# A minibinder at the sheet edge of a universal stress protein

The exposed edge of a β-sheet poses a mixed chemical problem: its backbone groups are readily satisfied by water, and greasy and charged side chains lie close together around them. Here that edge belonged to a nucleotide-binding universal stress protein of the UspA family, from Halobacteria, and the binder was a 75-residue miniprotein. All structures and changes in binding were predicted, not measured.

Target sequence: MTKVLVPFDGSKLAIQALRFAYERFPEAEVTALFVVDTSVTYQPEKYVGVKLGEIYEQRKKEGEAMLEEAEAVAAEFDAPLTTAIEQGRPWQEILDYVDDHDVDHVVLGSHSRDFLERFFVGSVAERVVDRIPVPVTLIR

Starting binder: HFKNVEVFTITYHPALGLALIVFRDKDTGELYYVLAPMRSGGLSPEEAARARRVSERELSRVQEEFVNARRARSQ

In silico complex, binder last:
């Protein structure tokens, strides 16, 4: 049973990546992974003292809503979906998930149209492709 | 000789050291695939010249076979 990981942020490209996984690997176990990106710098707000835990919980709630969209895609294919939420640097959490769950293939959406001139686009995709021990498909 | 292309997917296979590049010729609407070394800086004219035209049905088979390919151990 092939295990396919789809990093999922709710974007059109992430949705296309998930559809690609089901279309090309109908027998696969598919996981949609949302990463709460903790590398983002927050600017101070007027309300000093907002707890970091409250910020994390809000972002996690947003991720859960995005993963509901992933489940709607899986339903179009009448197929099961595993969802997961992690926190950290997106590229690092993708690599850790691959190792921890014996993922066989990663399908990742890409924002760039310059593949003809370069194979690596964007910092997440570039870092994943450079380090990952399994095949990675970049979708446009 | 491709002048106006749109890349759809690139699949990197670290065990093979290869990438599978899938693109469409926007002038004709036809799909192509080509294998390239992973560390290539882009699609060279020589690599593009080796591209094979492919139907969407055959492309699915090609992509699945590439992802599932393993390095031969007995050679």
């Amino acid at each position: 049973m092939t295990k396919v990981l789809v990093p999922f942020d709710g974007s059109k490209l992430a949705i296309q990546a998930l559809r690609f996984a089901y279309e090309r690997f109908p027998e696969a176990e598919v996981t949609a992974l949302f990463v709460v990106d903790t590398s983002v710098t927050y600017q101070p707000e007027k309300y000093v003292g907002v707890k970091l835990g409250e910020i994390y919980e809000q972002r996690k709630k947003e991720g859960e809503a995005m993963l509901e969209e992933a489940e709607a895609v899986a339903a179009e294919f009448d197929a099961p979906l595993t969802t997961a939420i992690e926190q950290g640097r997106p590229w690092q959490e993708i690599l850790d998930y691959v190792d921890d769950h014996d993922v066989d293939h990663v399908v990742l959406g890409s924002h760039s149209r310059d593949f003809l001139e370069r194979f690596f686009v964007g910092s997440v995709a570039e870092r994943v492709v450079d380090r990952i021990p399994v095949p990675v498909t970049l979708i446009r | 000789h491709f002048k106006n292309v749109e890349v759809f997917t690139i699949t990197y296979h670290p065990a093979l050291g290869l990438a599978l590049i899938v693109f469409r010729d926007k002038d004709t609407g036809e799909l192509y695939y080509v294998l390239a070394p992973m560390r290539s800086g882009g699609l060279s004219p020589e690599e593009a010249a080796r591209a094979r035209r492919v139907s969407e049905r055959e492309l699915s088979r090609v992509q699945e076979e590439f992802v599932n390919a393993r390095r031969a151990r007995s050679q």

In the starting model, the binder's first strand paired with target V136, L138 and R140, and its second helix lay against target F20, R24, F25 and H105. Each mutant was compared with the parent sequence, meaning the best design at that point. Residues belong to the binder unless marked as the target's.

## The second helix and the loop

Under the S60Q mutation, interaction with the target was predicted to be unaffected. S60, on the second helix, had only grazed target E23 and R24. The longer glutamine hydrogen-bonded to the target E23 backbone and rested on target R24, but the extra contact brought no evident gain, and serine stayed.

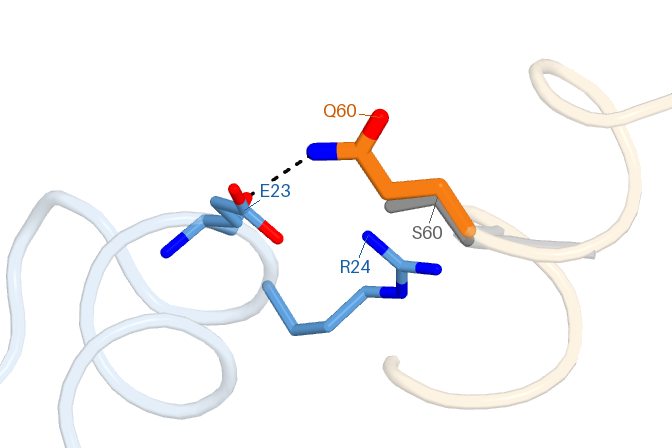
S60Q beside target E23 and R24, with the old side chain gray, the new one orange and target residues blue. These views use one predicted model apiece and draw its polar contacts as dashes; a bond that most other predictions lack is treated as absent in the text.

When G41R was introduced into the parent sequence, predicted binding improved. The loop glycine had made only glancing contact with target E117 and F119, whereas arginine formed a salt bridge with target D130. Y12 also gained packing on target V136, while I10 and I21 lost theirs on target F119. The new charge pair probably outweighed those losses, and G41R was carried forward.

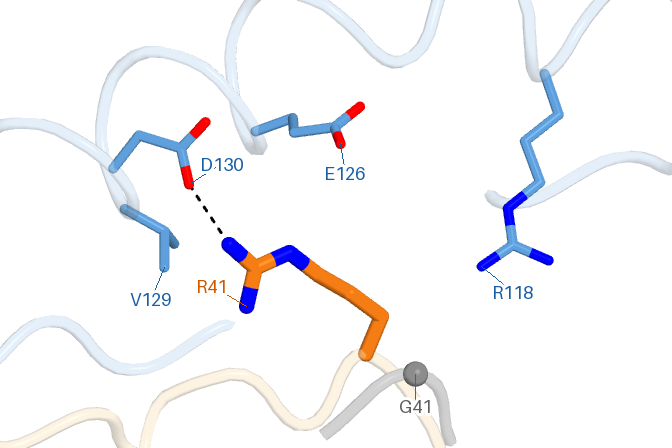
G41R with target R118, E126, V129 and D130, the old binder laid onto the new pose.

The predicted affinity of S40A+E64R was classed as improved. Loop position 40 had no lasting target contact as either residue. On the helix, E64 had leaned on target F25; arginine kept that contact, packed against target R24 and hydrogen-bonded to its backbone. Neither mutation was tested alone, so the gain belonged to the pair, and both entered the parent sequence.

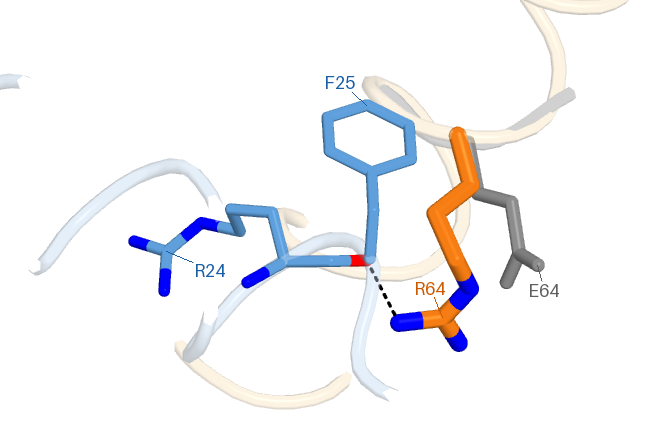
E64R with target R24 and F25.

The Q63I mutant was set against the parent sequence, and its modelled binding was indistinguishable. Isoleucine kept this helix position's contact with target F20 and exchanged a hydrogen bond to target R24 for packing on target F25. Elsewhere, contacts formed with target F115 and F119, while F8 lost its backbone bond to target R140. Gains and losses may have cancelled, and Q63 remained.

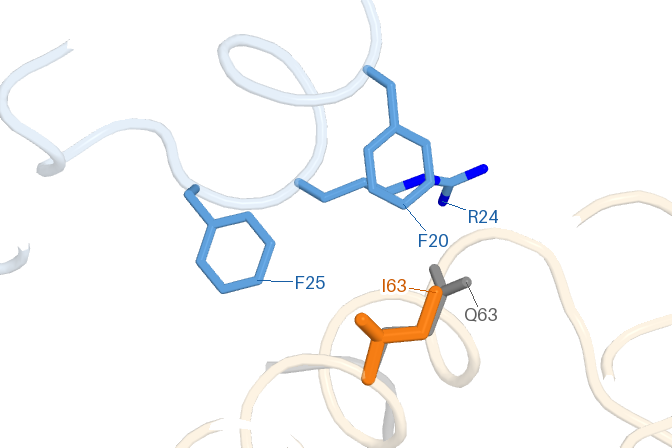
Q63I with target F20, R24 and F25.

With R64F+V67I, interaction was predicted to be disfavoured. F64 still lay on target F25 but lost arginine's packing and hydrogen bond at target R24. Further along the helix, I67 added target P135 to valine's contacts with target F25 and H105. This mutant alone could not show which mutation was responsible, and neither was kept.

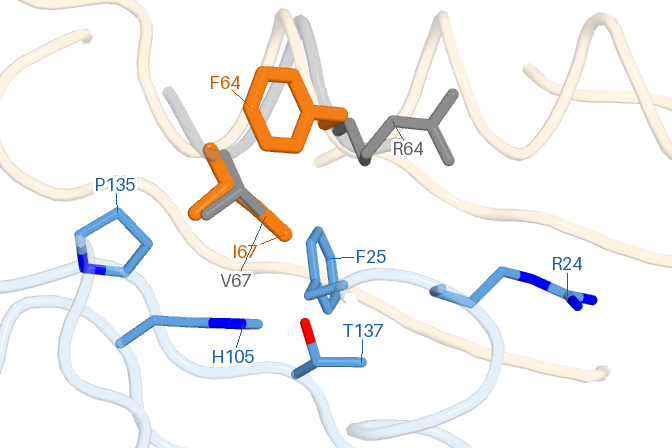
R64F+V67I with target R24, F25, H105, P135 and T137.

## The first strand and its flanks

When F8L was introduced, computed binding improved. Both residues at this strand position made the same backbone hydrogen bond with target R140, so the direct contact did not explain the gain. Around it, I10 picked up target R140, Y12 target F120 and I21 target F119, while T9 left target T137 and I139. The smaller side chain may have let the strand settle differently. F8L joined the parent sequence.

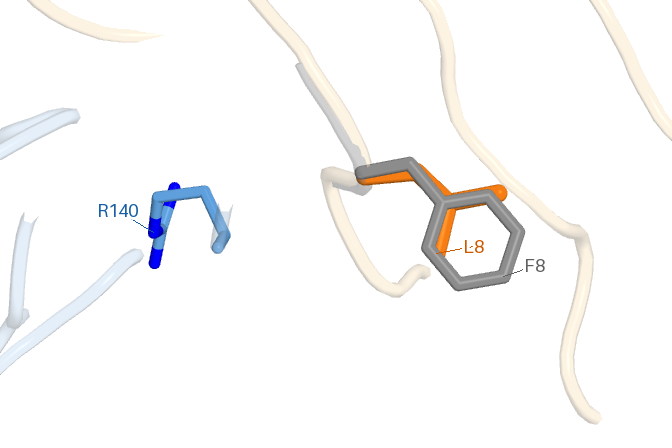
F8L with target R140.

For V67I alone, predicted affinity was unaltered. Isoleucine covered target F25 and H105 just as valine had, and was not adopted. This pointed to R64F as the likelier liability in the earlier pair, although the parent sequence had since changed.

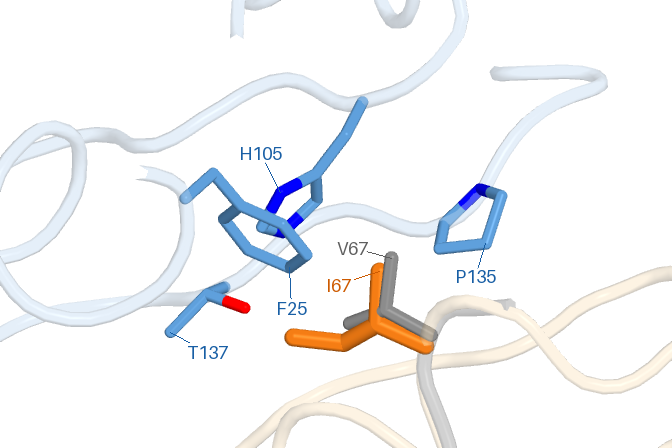
V67I with target F25, H105, P135 and T137.

Set against the parent sequence, L43A+R64G was inferior in modelled binding. L43, in the loop, had rested on target F119, where alanine made no stable contact. R64 had packed against target R24 and F25, while glycine only brushed the latter. Either truncation could have cost useful packing, and glycine may also have loosened the helix. The pair was dropped.

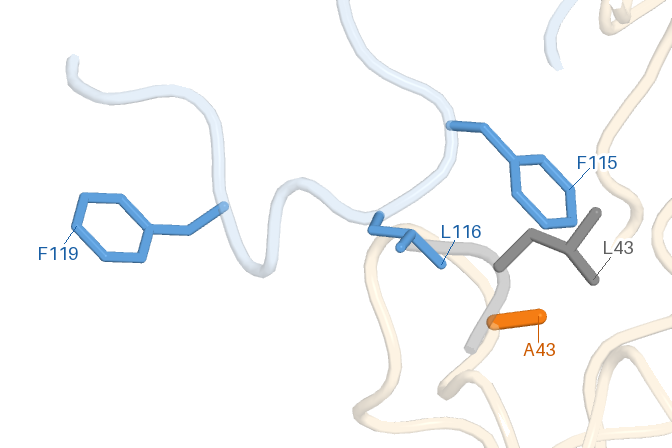
L43A with target F115, L116 and F119.

Under V5Y+I21V, interaction was computed to be disfavoured. V5, on the first strand, had scarcely reached target F115; tyrosine hydrogen-bonded to the backbone of target F115 and L116 and packed on the latter. On the second strand, V21 retained isoleucine's contact with target F119. I10 lost target R140, but the contacts offered no clear explanation, and both mutations were set aside.

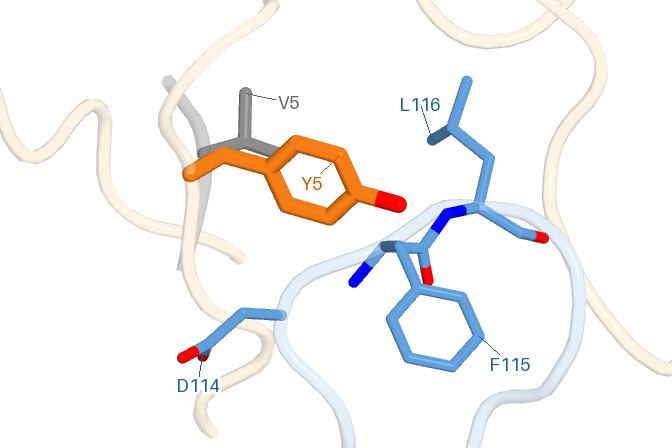
V5Y with target D114, F115 and L116.

When S60T was placed in the parent sequence, predicted binding held steady. Serine by now sat against target R24, and threonine did the same. Its extra methyl group apparently added nothing useful, so S60 was retained.

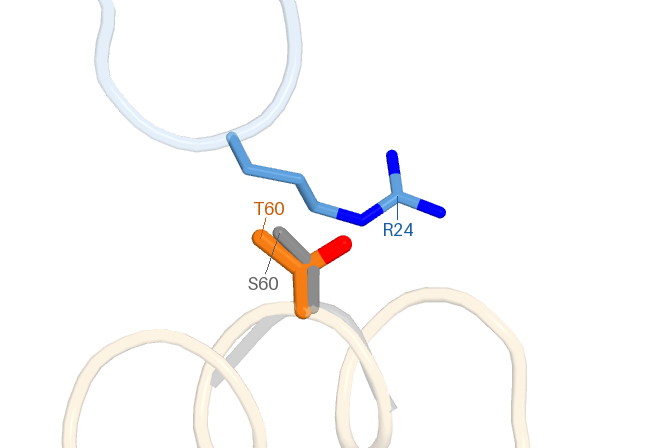
S60T with target R24.

## The paired strand and the neighbouring helix

Expected affinity for V7A was classed as compromised. This first-strand valine had packed against target F119 and R140, whereas alanine touched target F115 instead. The salt bridge from R41 to target D130 also disappeared, suggesting that the change disturbed more than its own site. V7 was kept.

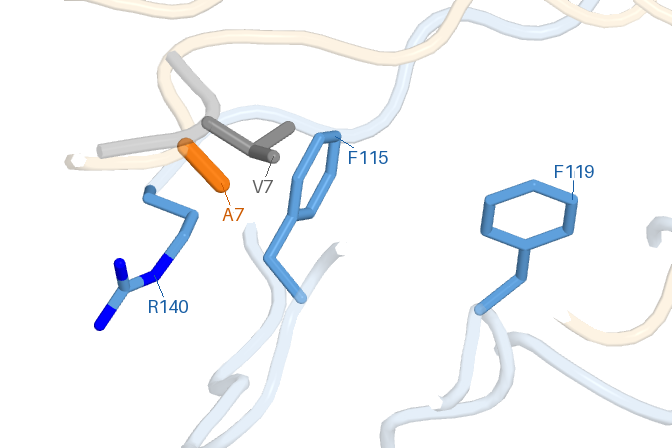
V7A with target F115, F119 and R140.

The T11I mutant was compared with the parent sequence, and its predicted binding was far inferior. T11, within the paired strand, had both packed against and hydrogen-bonded to target T137. Isoleucine held no steady contact, and the binder shifted. Replacing a hydroxyl with a larger nonpolar group probably spoiled a close polar fit, and the mutant was discarded.

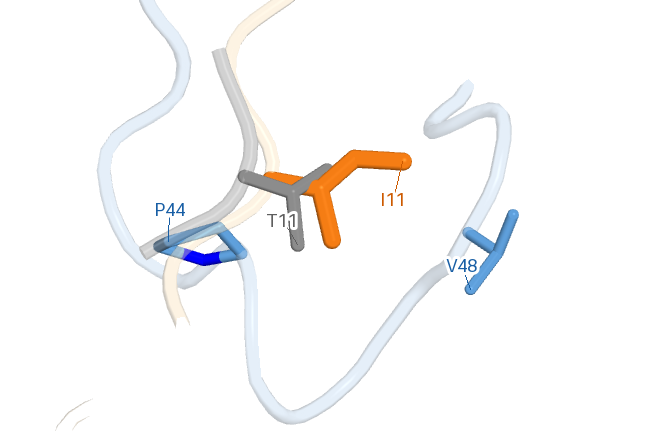
T11I with target P44 and V48, the old binder laid onto the new pose.

Under I10P, interaction was predicted to be strongly disfavoured. I10 had paired its backbone with target L138 and packed on target F119 and R140. The mutant took a different pose, with proline against target Y42. Proline has no amide hydrogen and fits β-strands poorly, so it probably broke the pairing. I10 stayed.

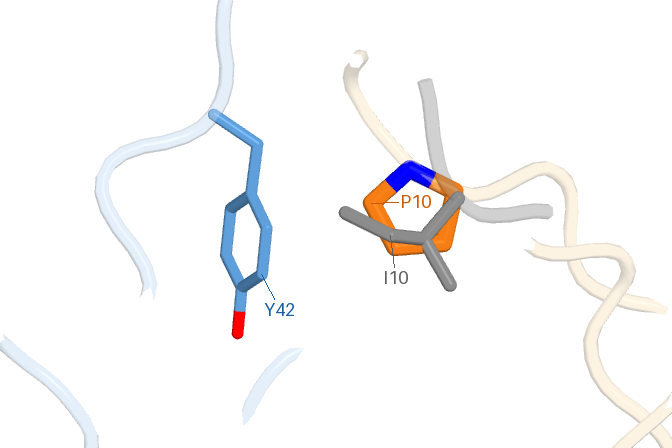
I10P with target Y42, the old binder laid onto the new pose.

When V7R was introduced, modelled binding declined. Arginine kept target F119 and reached target E117 without forming a salt bridge, while both it and I10 lost contact with target R140. Taken with V7A, this suggested that a compact, branched hydrophobe suited the position, and valine remained.

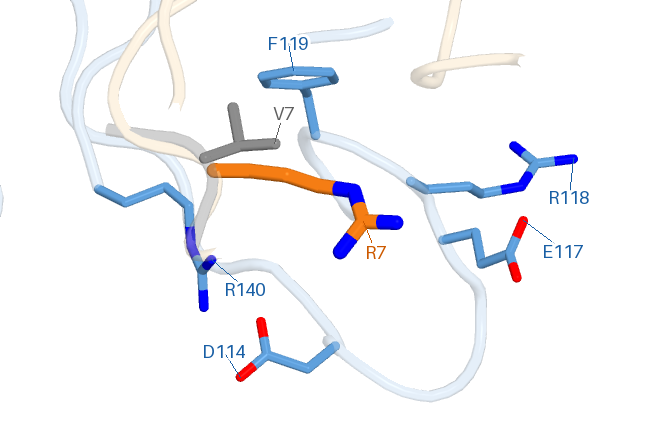
V7R with target D114, E117, R118, F119 and R140.

Predicted affinity for T11S+Y12F was compromised. Serine preserved threonine's hydrogen bond and packing with target T137. Next along the strand, F12 kept the backbone bond to target V136 and contact with target V129 and L138, but lost tyrosine's packing on target F120 and V136. The missing hydroxyl at position 12 or methyl at position 11 could each have mattered, and neither mutation was kept.

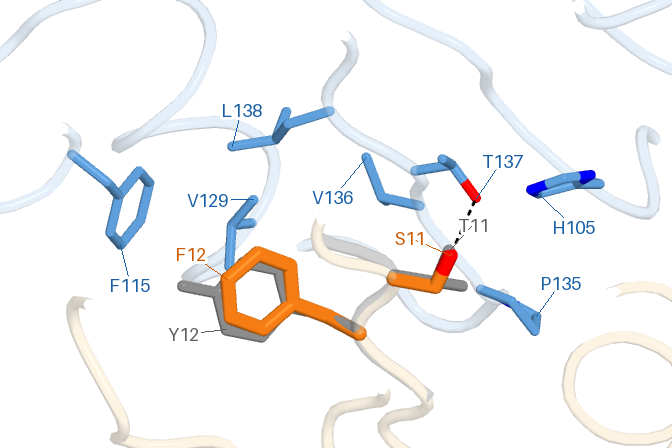
T11S+Y12F with target H105, F115, V129, P135, V136, T137 and L138.

Against the parent sequence, R64Y was indistinguishable in computed binding. Tyrosine on the helix retained target F25 and gave up target R24, as phenylalanine had. Losing that contact was therefore unlikely to explain the R64F+V67I result by itself. R64 was left in place.

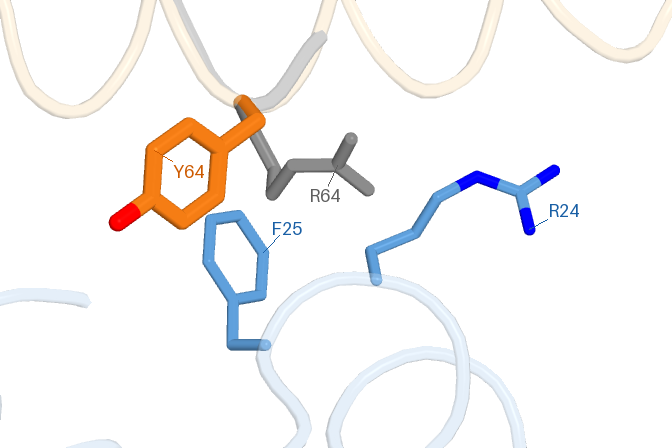
R64Y with target R24 and F25.

With H13W, interaction was predicted to be strongly disfavoured. At the end of the first strand, both histidine and tryptophan lay on target P135. P14 gained target I132 and L43 lost target F119, changes that hardly accounted for so large a drop. The bulky indole may have been difficult to accommodate, and H13 was retained.

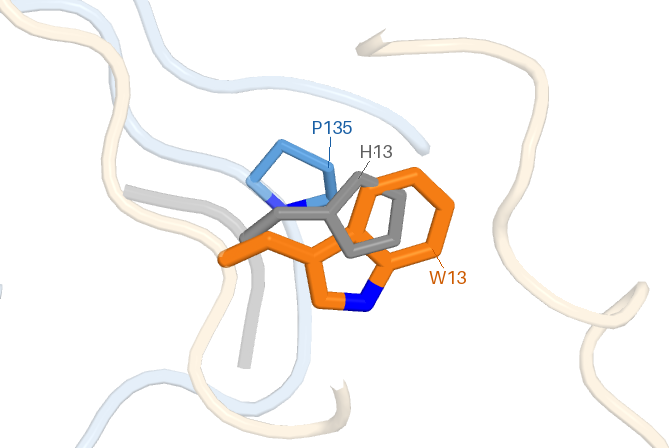
H13W with target P135.

## The interface as a whole

The best design carried F8L+S40A+G41R+E64R. Its predicted binding was far better than that of the start, and its interface was modelled with confidence.

Final binder: HFKNVEVLTITYHPALGLALIVFRDKDTGELYYVLAPMRARGLSPEEAARARRVSERELSRVQREFVNARRARSQ

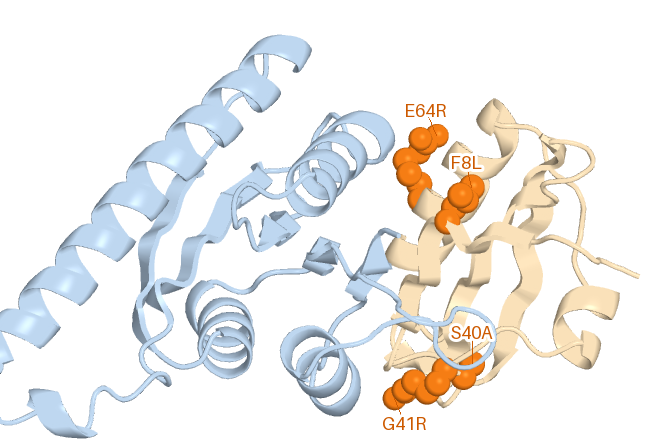
The final complex, with the target pale blue, the binder pale orange and side chains that differ from the start as orange spheres.

The predictions favoured a binder strand whose backbone paired with target R140, L138 and V136 through positions 8, 10 and 12. Along it they preferred compact hydrophobes at 7, 8 and 10, a small hydroxyl-bearing residue at 11 facing target T137, and histidine over tryptophan at 13. The best model also placed Y12 against a hydrophobic patch and gathered V7, I10, I21 and L43 around target F119.

Beyond the strand, the predictions favoured arginine at 41, within reach of target D130. The helix was more tolerant, accepting serine, threonine or glutamine at 60, glutamine or isoleucine at 63, arginine or tyrosine at 64, and valine or isoleucine at 67. The models argued most strongly against proline at 10, isoleucine at 11 and tryptophan at 13, and also against shrinking or charging position 7 or truncating 43 and 64 together.